Side-chain requirements of a minibinder against a Lentisphaerota STAS domain

A surface that mixes flexible hydrocarbon with charge poses a double problem: a binder must cover the nonpolar side chains without stranding polar groups away from water. The largely helical site studied here, on a STAS domain-containing protein from Lentisphaerota, was of this kind, with methionines and isoleucines lying among arginines and lysines. All structures and binding outcomes below were computed, and none was measured experimentally.

The target sequence, possibly one domain of the protein, was: MAEGLQIIEEKRNGINIMRIRNTMLLDPAVAEEMTRILTQSFDSGSLKVLVNISNVTRMSSLFFRSFIIAGKKAKEKNAVMAFCNVSPTIKAGFDMMGLGTYFKIYPEESNALDNMK

The 83-residue starting minibinder was: QVYDVEIYEGYDYEEDEDGNGTLTPGTGPYIVFILRDKDGNPIPVVVDLYIPDAPVLYMFDPEDFTIEGDTITFNKKKGKKIN

Backbone model:
């Protein structure tokens, strides 16, 4: 059985919260699915998307491609994509690519929700 | 310090035996991201060198690639592989 992208979605106060349930984001097919789901959210009119990766312990660099593509889509739609609960290891990857300043990264979901209202 | 990201899709990629790579617009699967600061200066370039069964991203400092028109050239040995 393929382990596809596993997301729990919730809308709260105009914010589309996407909680990633995968513990490892490594598969190229899952990265393509990530790109599709995130871009479709903005294409469907979401203006605020919060990606919570608290459960993710390892992430392939392929997913930075997914996030860059989706982030560009958000900017084109005058929307915002942010992250929360990013582990130190994954945060280091964001920083290496310089994306720690391109995306807003919050320590926890509650912080993100308070600041994205 | 990334202010903007430019995305160029549909590139073809050729590489010689010494790792000198050339990306040209076409119908290929390769994607180039150019990161820019608030003044428009390029920061690291991210290139998706999709190798069958082993897709990888490479990051190049501004001095390690050349853009001439729509053509991008670099030596892969100068890039930092992101896995």

Each trial mutated the best binder design so far and was compared with it.

The first trial changed phenylalanine 33 to histidine, leucine 35 to isoleucine and asparagine 83 to leucine, and the variant ranked worse. No reliable pose emerged. Phe33, on strand 3, had rested against target Arg65 and Ile68, whereas Leu35 only grazed target Met97 and Asn83 had no steady partner. A more polar ring at 33 was a plausible cause, though not an isolated one.

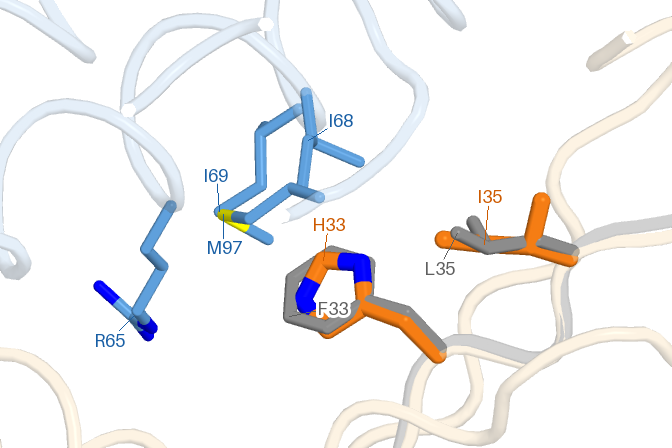
Phenylalanine 33 to histidine and leucine 35 to isoleucine, overlaid on the earlier pose near target Arg65, Ile68 and Met97, with old side chains gray, new ones orange and target residues blue. Each close-up shows one of several predicted models, with close polar atoms joined by dashes; the text follows the consensus of the predictions, so the two can differ.

Leucine 35 to methionine, on its own, left predicted binding essentially unchanged. The flexible methionine packed against target Met97 more fully than leucine had, but brought no advantage and was not kept.

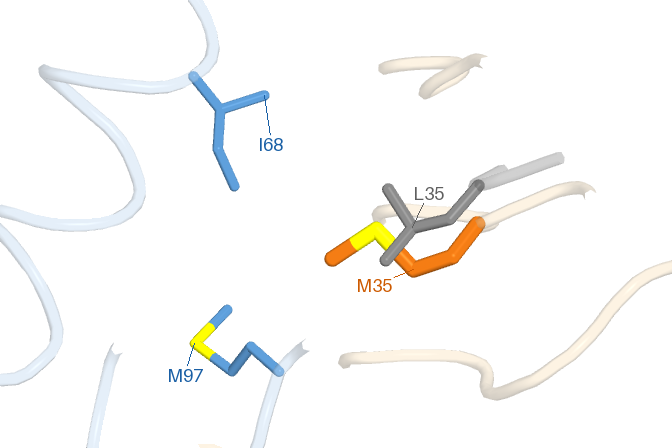
Leucine 35 to methionine beside target Ile68 and Met97.

Phenylalanine 33 to aspartate gave a poorer predicted binder, which could not be placed with confidence. A carboxylate might have paired with target Arg65, but could not replace the ring's cover of Ile68. Both substitutions at 33 were thus consistent with a need for nonpolar bulk.

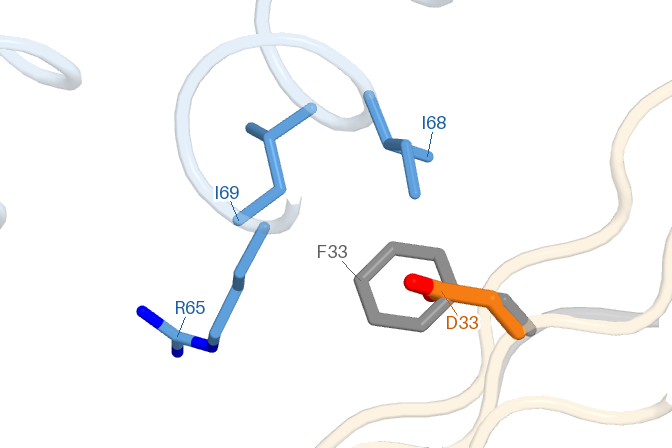
Phenylalanine 33 to aspartate, overlaid on the earlier pose near target Arg65, Ile68 and Ile69.

Valine 2 to asparagine, tyrosine 3 to glutamate and proline 44 to arginine together were predicted to improve binding greatly. Position 2 lost its packing on target Gly98 and Tyr102, and position 3 its backbone hydrogen bond to target Lys75. On strand 4, however, Arg44 packed on target Met96 and hydrogen-bonded to the backbone of Asp95 and Met96, where proline had made no steady contact. Binder Val46 and Leu57 also reached Met96 as Lys80 left it. Arginine suits exposed carbonyls near a helix end, but its share of the gain was not separated. All three mutations were carried forward.

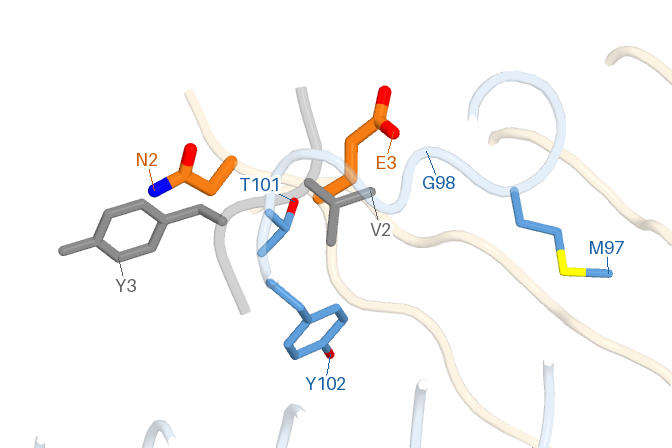
Valine 2 to asparagine and tyrosine 3 to glutamate near target Gly98, Thr101 and Tyr102.

With glutamate 3 changed to methionine, the design ranked about the same. Neither residue held a steady target contact, suggesting that this side chain mattered little. Glutamate stayed.

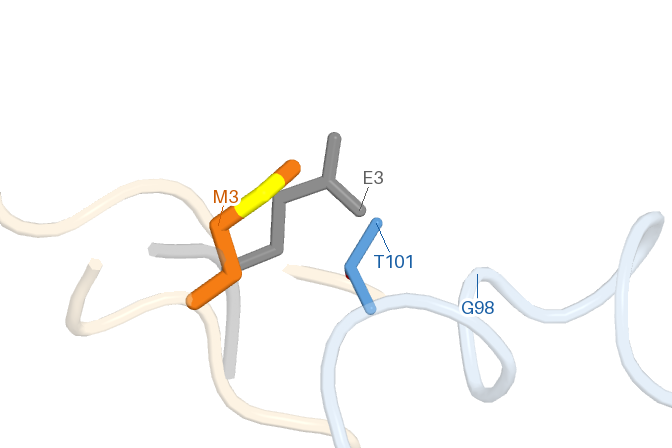
Glutamate 3 to methionine near target Gly98 and Thr101.

Combining leucine 35 to isoleucine, valine 46 to threonine and leucine 57 to methionine was predicted to destabilize the complex severely. No dependable pose remained. All three original residues had packed on target Met97, and Val46 and Leu57 on Met96 too. Reshaping this nonpolar cluster while adding a hydroxyl probably spoiled its fit.

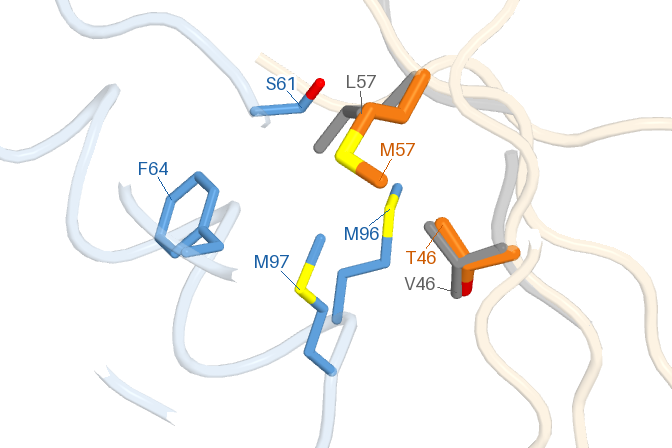
Leucine 57 to methionine and valine 46 to threonine, overlaid on the earlier pose near target Phe64, Met96 and Met97.

Aspartate 4 to serine outperformed the best design so far in silico. This strand 1 mutation gave up a salt bridge to target Lys72 and a hydrogen bond to Tyr102, which serine merely brushed. In exchange, binder Asn2 packed on target Gly98 and bonded to its backbone, while the Val5 backbone bonded to Tyr102. The smaller, neutral residue apparently let the strand settle better, and it was retained.

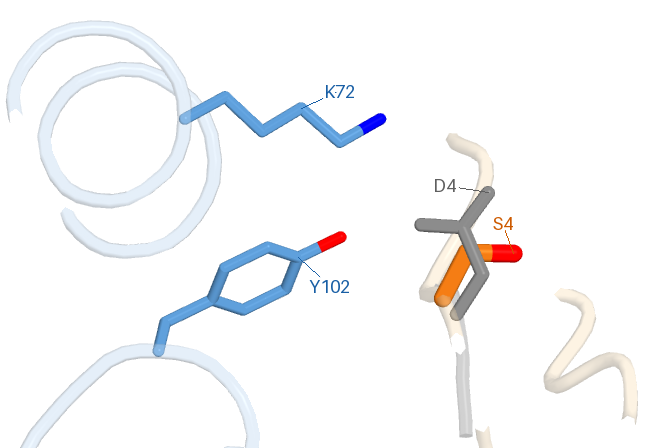
Aspartate 4 to serine beside target Lys72 and Tyr102.

The next trial changed glutamate 3 to aspartate, glutamate 6 to phenylalanine and glutamate 9 to methionine, producing a much poorer predicted binder. Its pose was uncertain. Glu3 had bonded to target Thr101 through its backbone and Glu6 had lightly touched Lys72, but Glu9 had packed on Arg65 and formed a salt bridge with it. Removing acids beside these basic residues may have been the main cost.

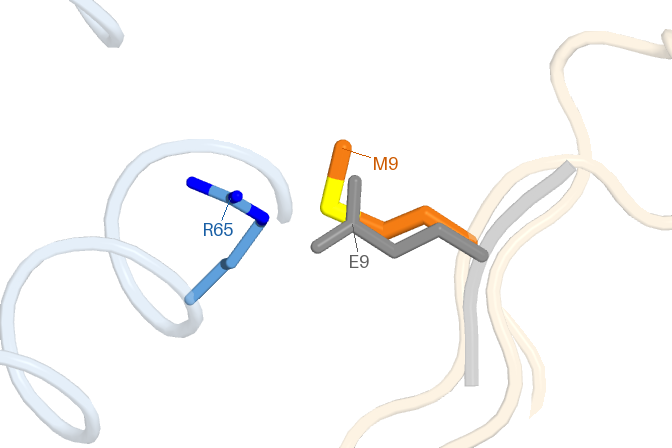
Glutamate 9 to methionine, overlaid on the earlier pose beside target Arg65.

Threonine 27 to serine, proline 55 to threonine and isoleucine 82 to leucine were jointly predicted to stabilize the complex. Loop residue Pro55 had lain against target Met59 and Ser60; threonine packed on Arg58 and Ser60 and added a hydrogen bond to Arg58, which proline's side chain cannot make. Leu82 kept the contacts with target Ala92 and Met96, and position 27 remained uninvolved. The new bond may have helped, and the whole set was adopted.

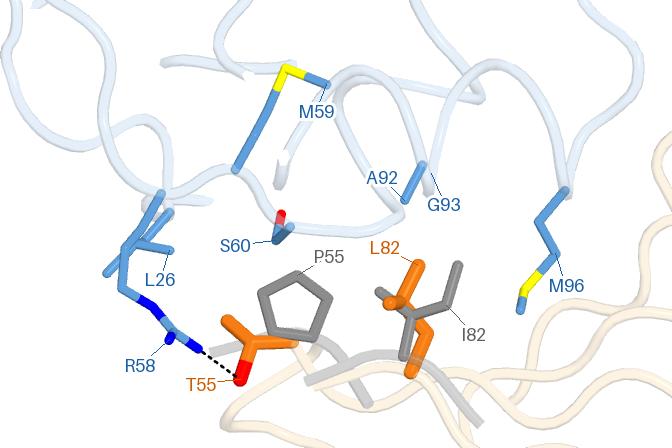
Proline 55 to threonine and isoleucine 82 to leucine near target Arg58, Ser60, Ala92 and Met96.

A variant carrying glycine 19 to glutamate, alanine 54 to serine and leucine 82 to tryptophan ranked better and became the best design so far. Position 19 made no steady contact, and position 54 kept its backbone bond to target Ser61. On strand 8, tryptophan extended leucine's packing on target Ala92 and Met96 to Phe64, Thr89 and Gly93, and bonded to the Thr89 backbone, although binder Leu57 lost Met96. A broad ring with a hydrogen-bond donor suited this patch and was the likeliest contributor.

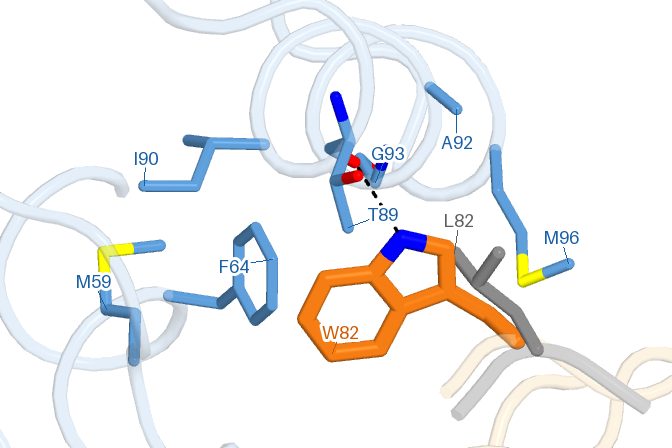
Leucine 82 to tryptophan among target Phe64, Thr89, Ala92, Gly93 and Met96.

Glutamate 9 to isoleucine, threonine 55 to serine and lysine 80 to arginine, applied together, underperformed badly in silico. The binder shifted. Position 9 traded its salt bridge with target Arg65 for packing on Ile69 and Lys72, position 55 left Arg58 for Ser61 and Leu62, and position 80 lost its faint contact with Met96. Binder Val5 also came off target Ile68. The polar links to the arginines may have held the earlier alignment.

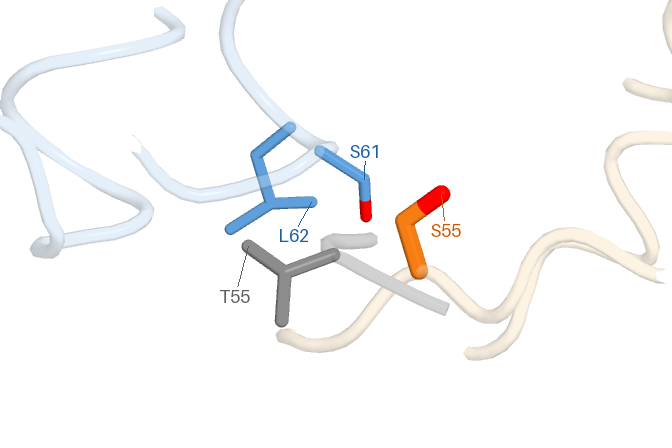
Threonine 55 to serine near target Ser61 and Leu62, with the old binder overlaid on the new pose.

Isoleucine 7 to aspartate was predicted to impair binding sharply. Ile7, on strand 1, had covered target Arg65, Ile68 and Ile69. Aspartate gained a salt bridge to Arg65 but abandoned both isoleucines, and binder Asn2 and Glu3 lost their bonds to target Gly98 and Thr101. Charge pairing seemed a poor substitute for nonpolar packing here.

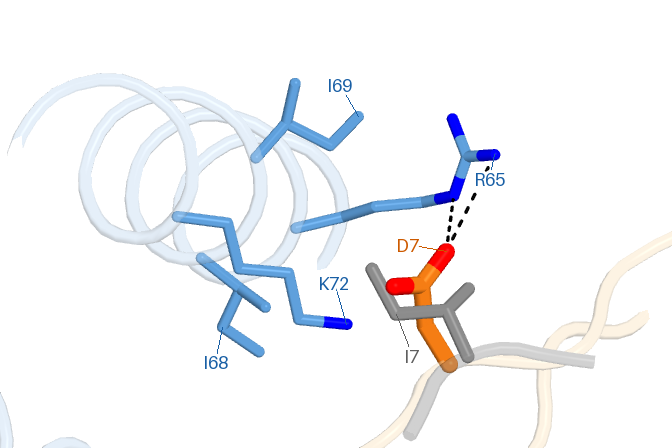
Isoleucine 7 to aspartate beside target Arg65, Ile68 and Ile69.

The design ranked far worse with asparagine 2 changed to leucine, valine 5 to isoleucine and aspartate 48 to asparagine. It had no trustworthy pose. Asn2 had bonded to the target's Gly98 backbone, Val5 had fitted against Ile68 and Tyr102, and Asp48 had bonded to Ser61. Lost polarity, added bulk or lost charge could each have been responsible.

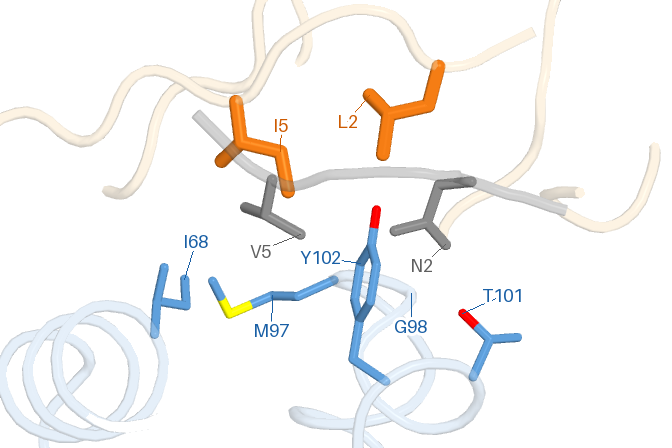
Valine 5 to isoleucine and asparagine 2 to leucine near target Ile68, Gly98 and Tyr102.

Isoleucine 7 to alanine, leucine 35 to arginine and aspartate 53 to arginine yielded a far poorer predicted binder. Again the placement was unreliable. Alanine was presumably too short to cover target Ile68 and Ile69, and Arg35 introduced charge where leucine had met Met97. Asp53 had only skimmed target Leu26.

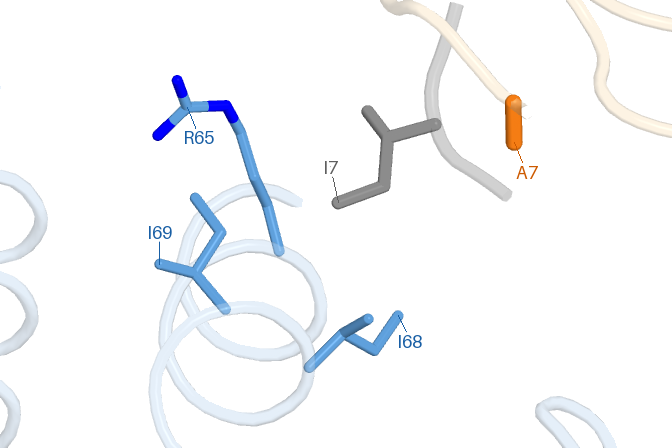
Isoleucine 7 to alanine, overlaid on the earlier pose near target Arg65, Ile68 and Ile69.

Changing isoleucine 31 to glycine, serine 54 to alanine and threonine 55 to proline was predicted to destabilize the complex greatly. No pose was well supported. Proline removed the hydroxyl available to target Arg58, yet Ala54 and Pro55 had both been tolerated earlier, the former keeping the backbone bond to Ser61. Ile31 had only slight contact with target Leu62 and Arg65, so glycine may instead have weakened the binder's own strand 3.

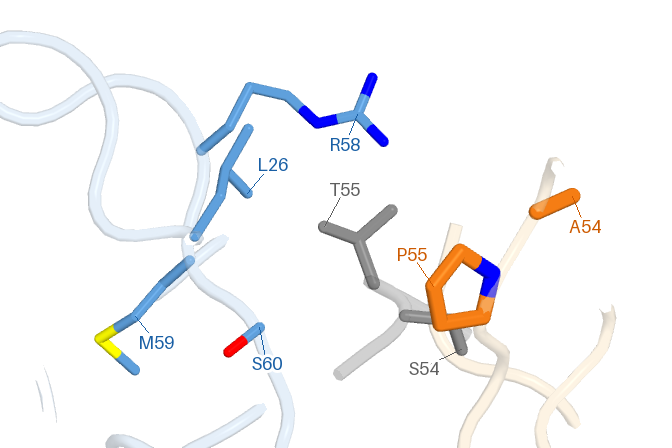
Threonine 55 to proline and serine 54 to alanine, overlaid on the earlier pose near target Arg58, Met59 and Ser60.

Valine 5 to methionine, alone, underperformed by a wide margin in silico. Methionine kept the backbone bonds to target Lys72 and Tyr102 and the packing on Ile68, but exchanged packing on Tyr102 for Met97. Binder Asn2 and Glu3 lost hold of target Gly98 and Thr101. As may have happened with isoleucine, a larger residue seemed to dislodge the start of the chain.

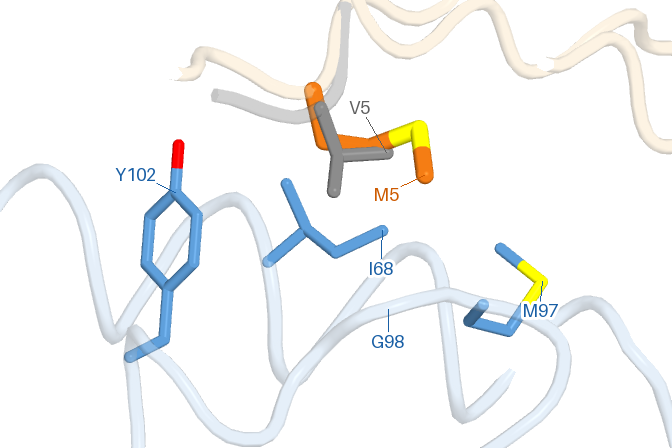
Valine 5 to methionine among target Ile68, Met97, Gly98 and Tyr102.

The best design overall came from the tenth trial. It ranked far better than the start, and its interface was predicted with confidence.

Its sequence was: QNESVEIYEGYDYEEDEDENGTLTPGSGPYIVFILRDKDGNPIRVVVDLYIPDSTVLYMFDPEDFTIEGDTITFNKKKGKKWN

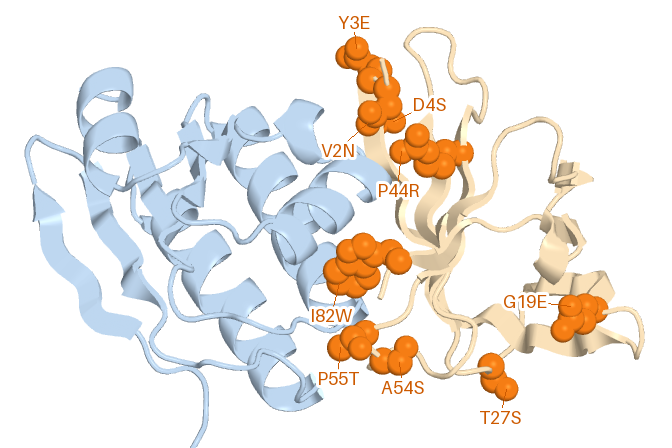
The final complex, with the target pale blue, the binder pale orange and side chains differing from the start as orange spheres.

The predictions favored a nonpolar center with a polar rim. Binder Val5, Ile7 and Phe33 covered the region around target Ile68, with a compact residue preferred at 5 and hydrophobic bulk at 7 and 33. Leu35, Val46, Leu57 and Met59 surrounded target Met96 and Met97, and Trp82 spanned the patch from Phe64 to Gly93. At the rim, the favored design paired binder Asn2 with target Gly98, Glu6 with Lys72, Glu9 with Arg65, Arg44 with the Asp95 and Met96 backbone, Asp48 and the Ser54 backbone with Ser61, and Thr55 with Arg58, although none of these was tested singly. Serine was preferred to aspartate at binder position 4. The clearest changes to avoid were aspartate at 7 or 33 and methionine at 5, and a salt bridge was not predicted to repay the loss of close packing.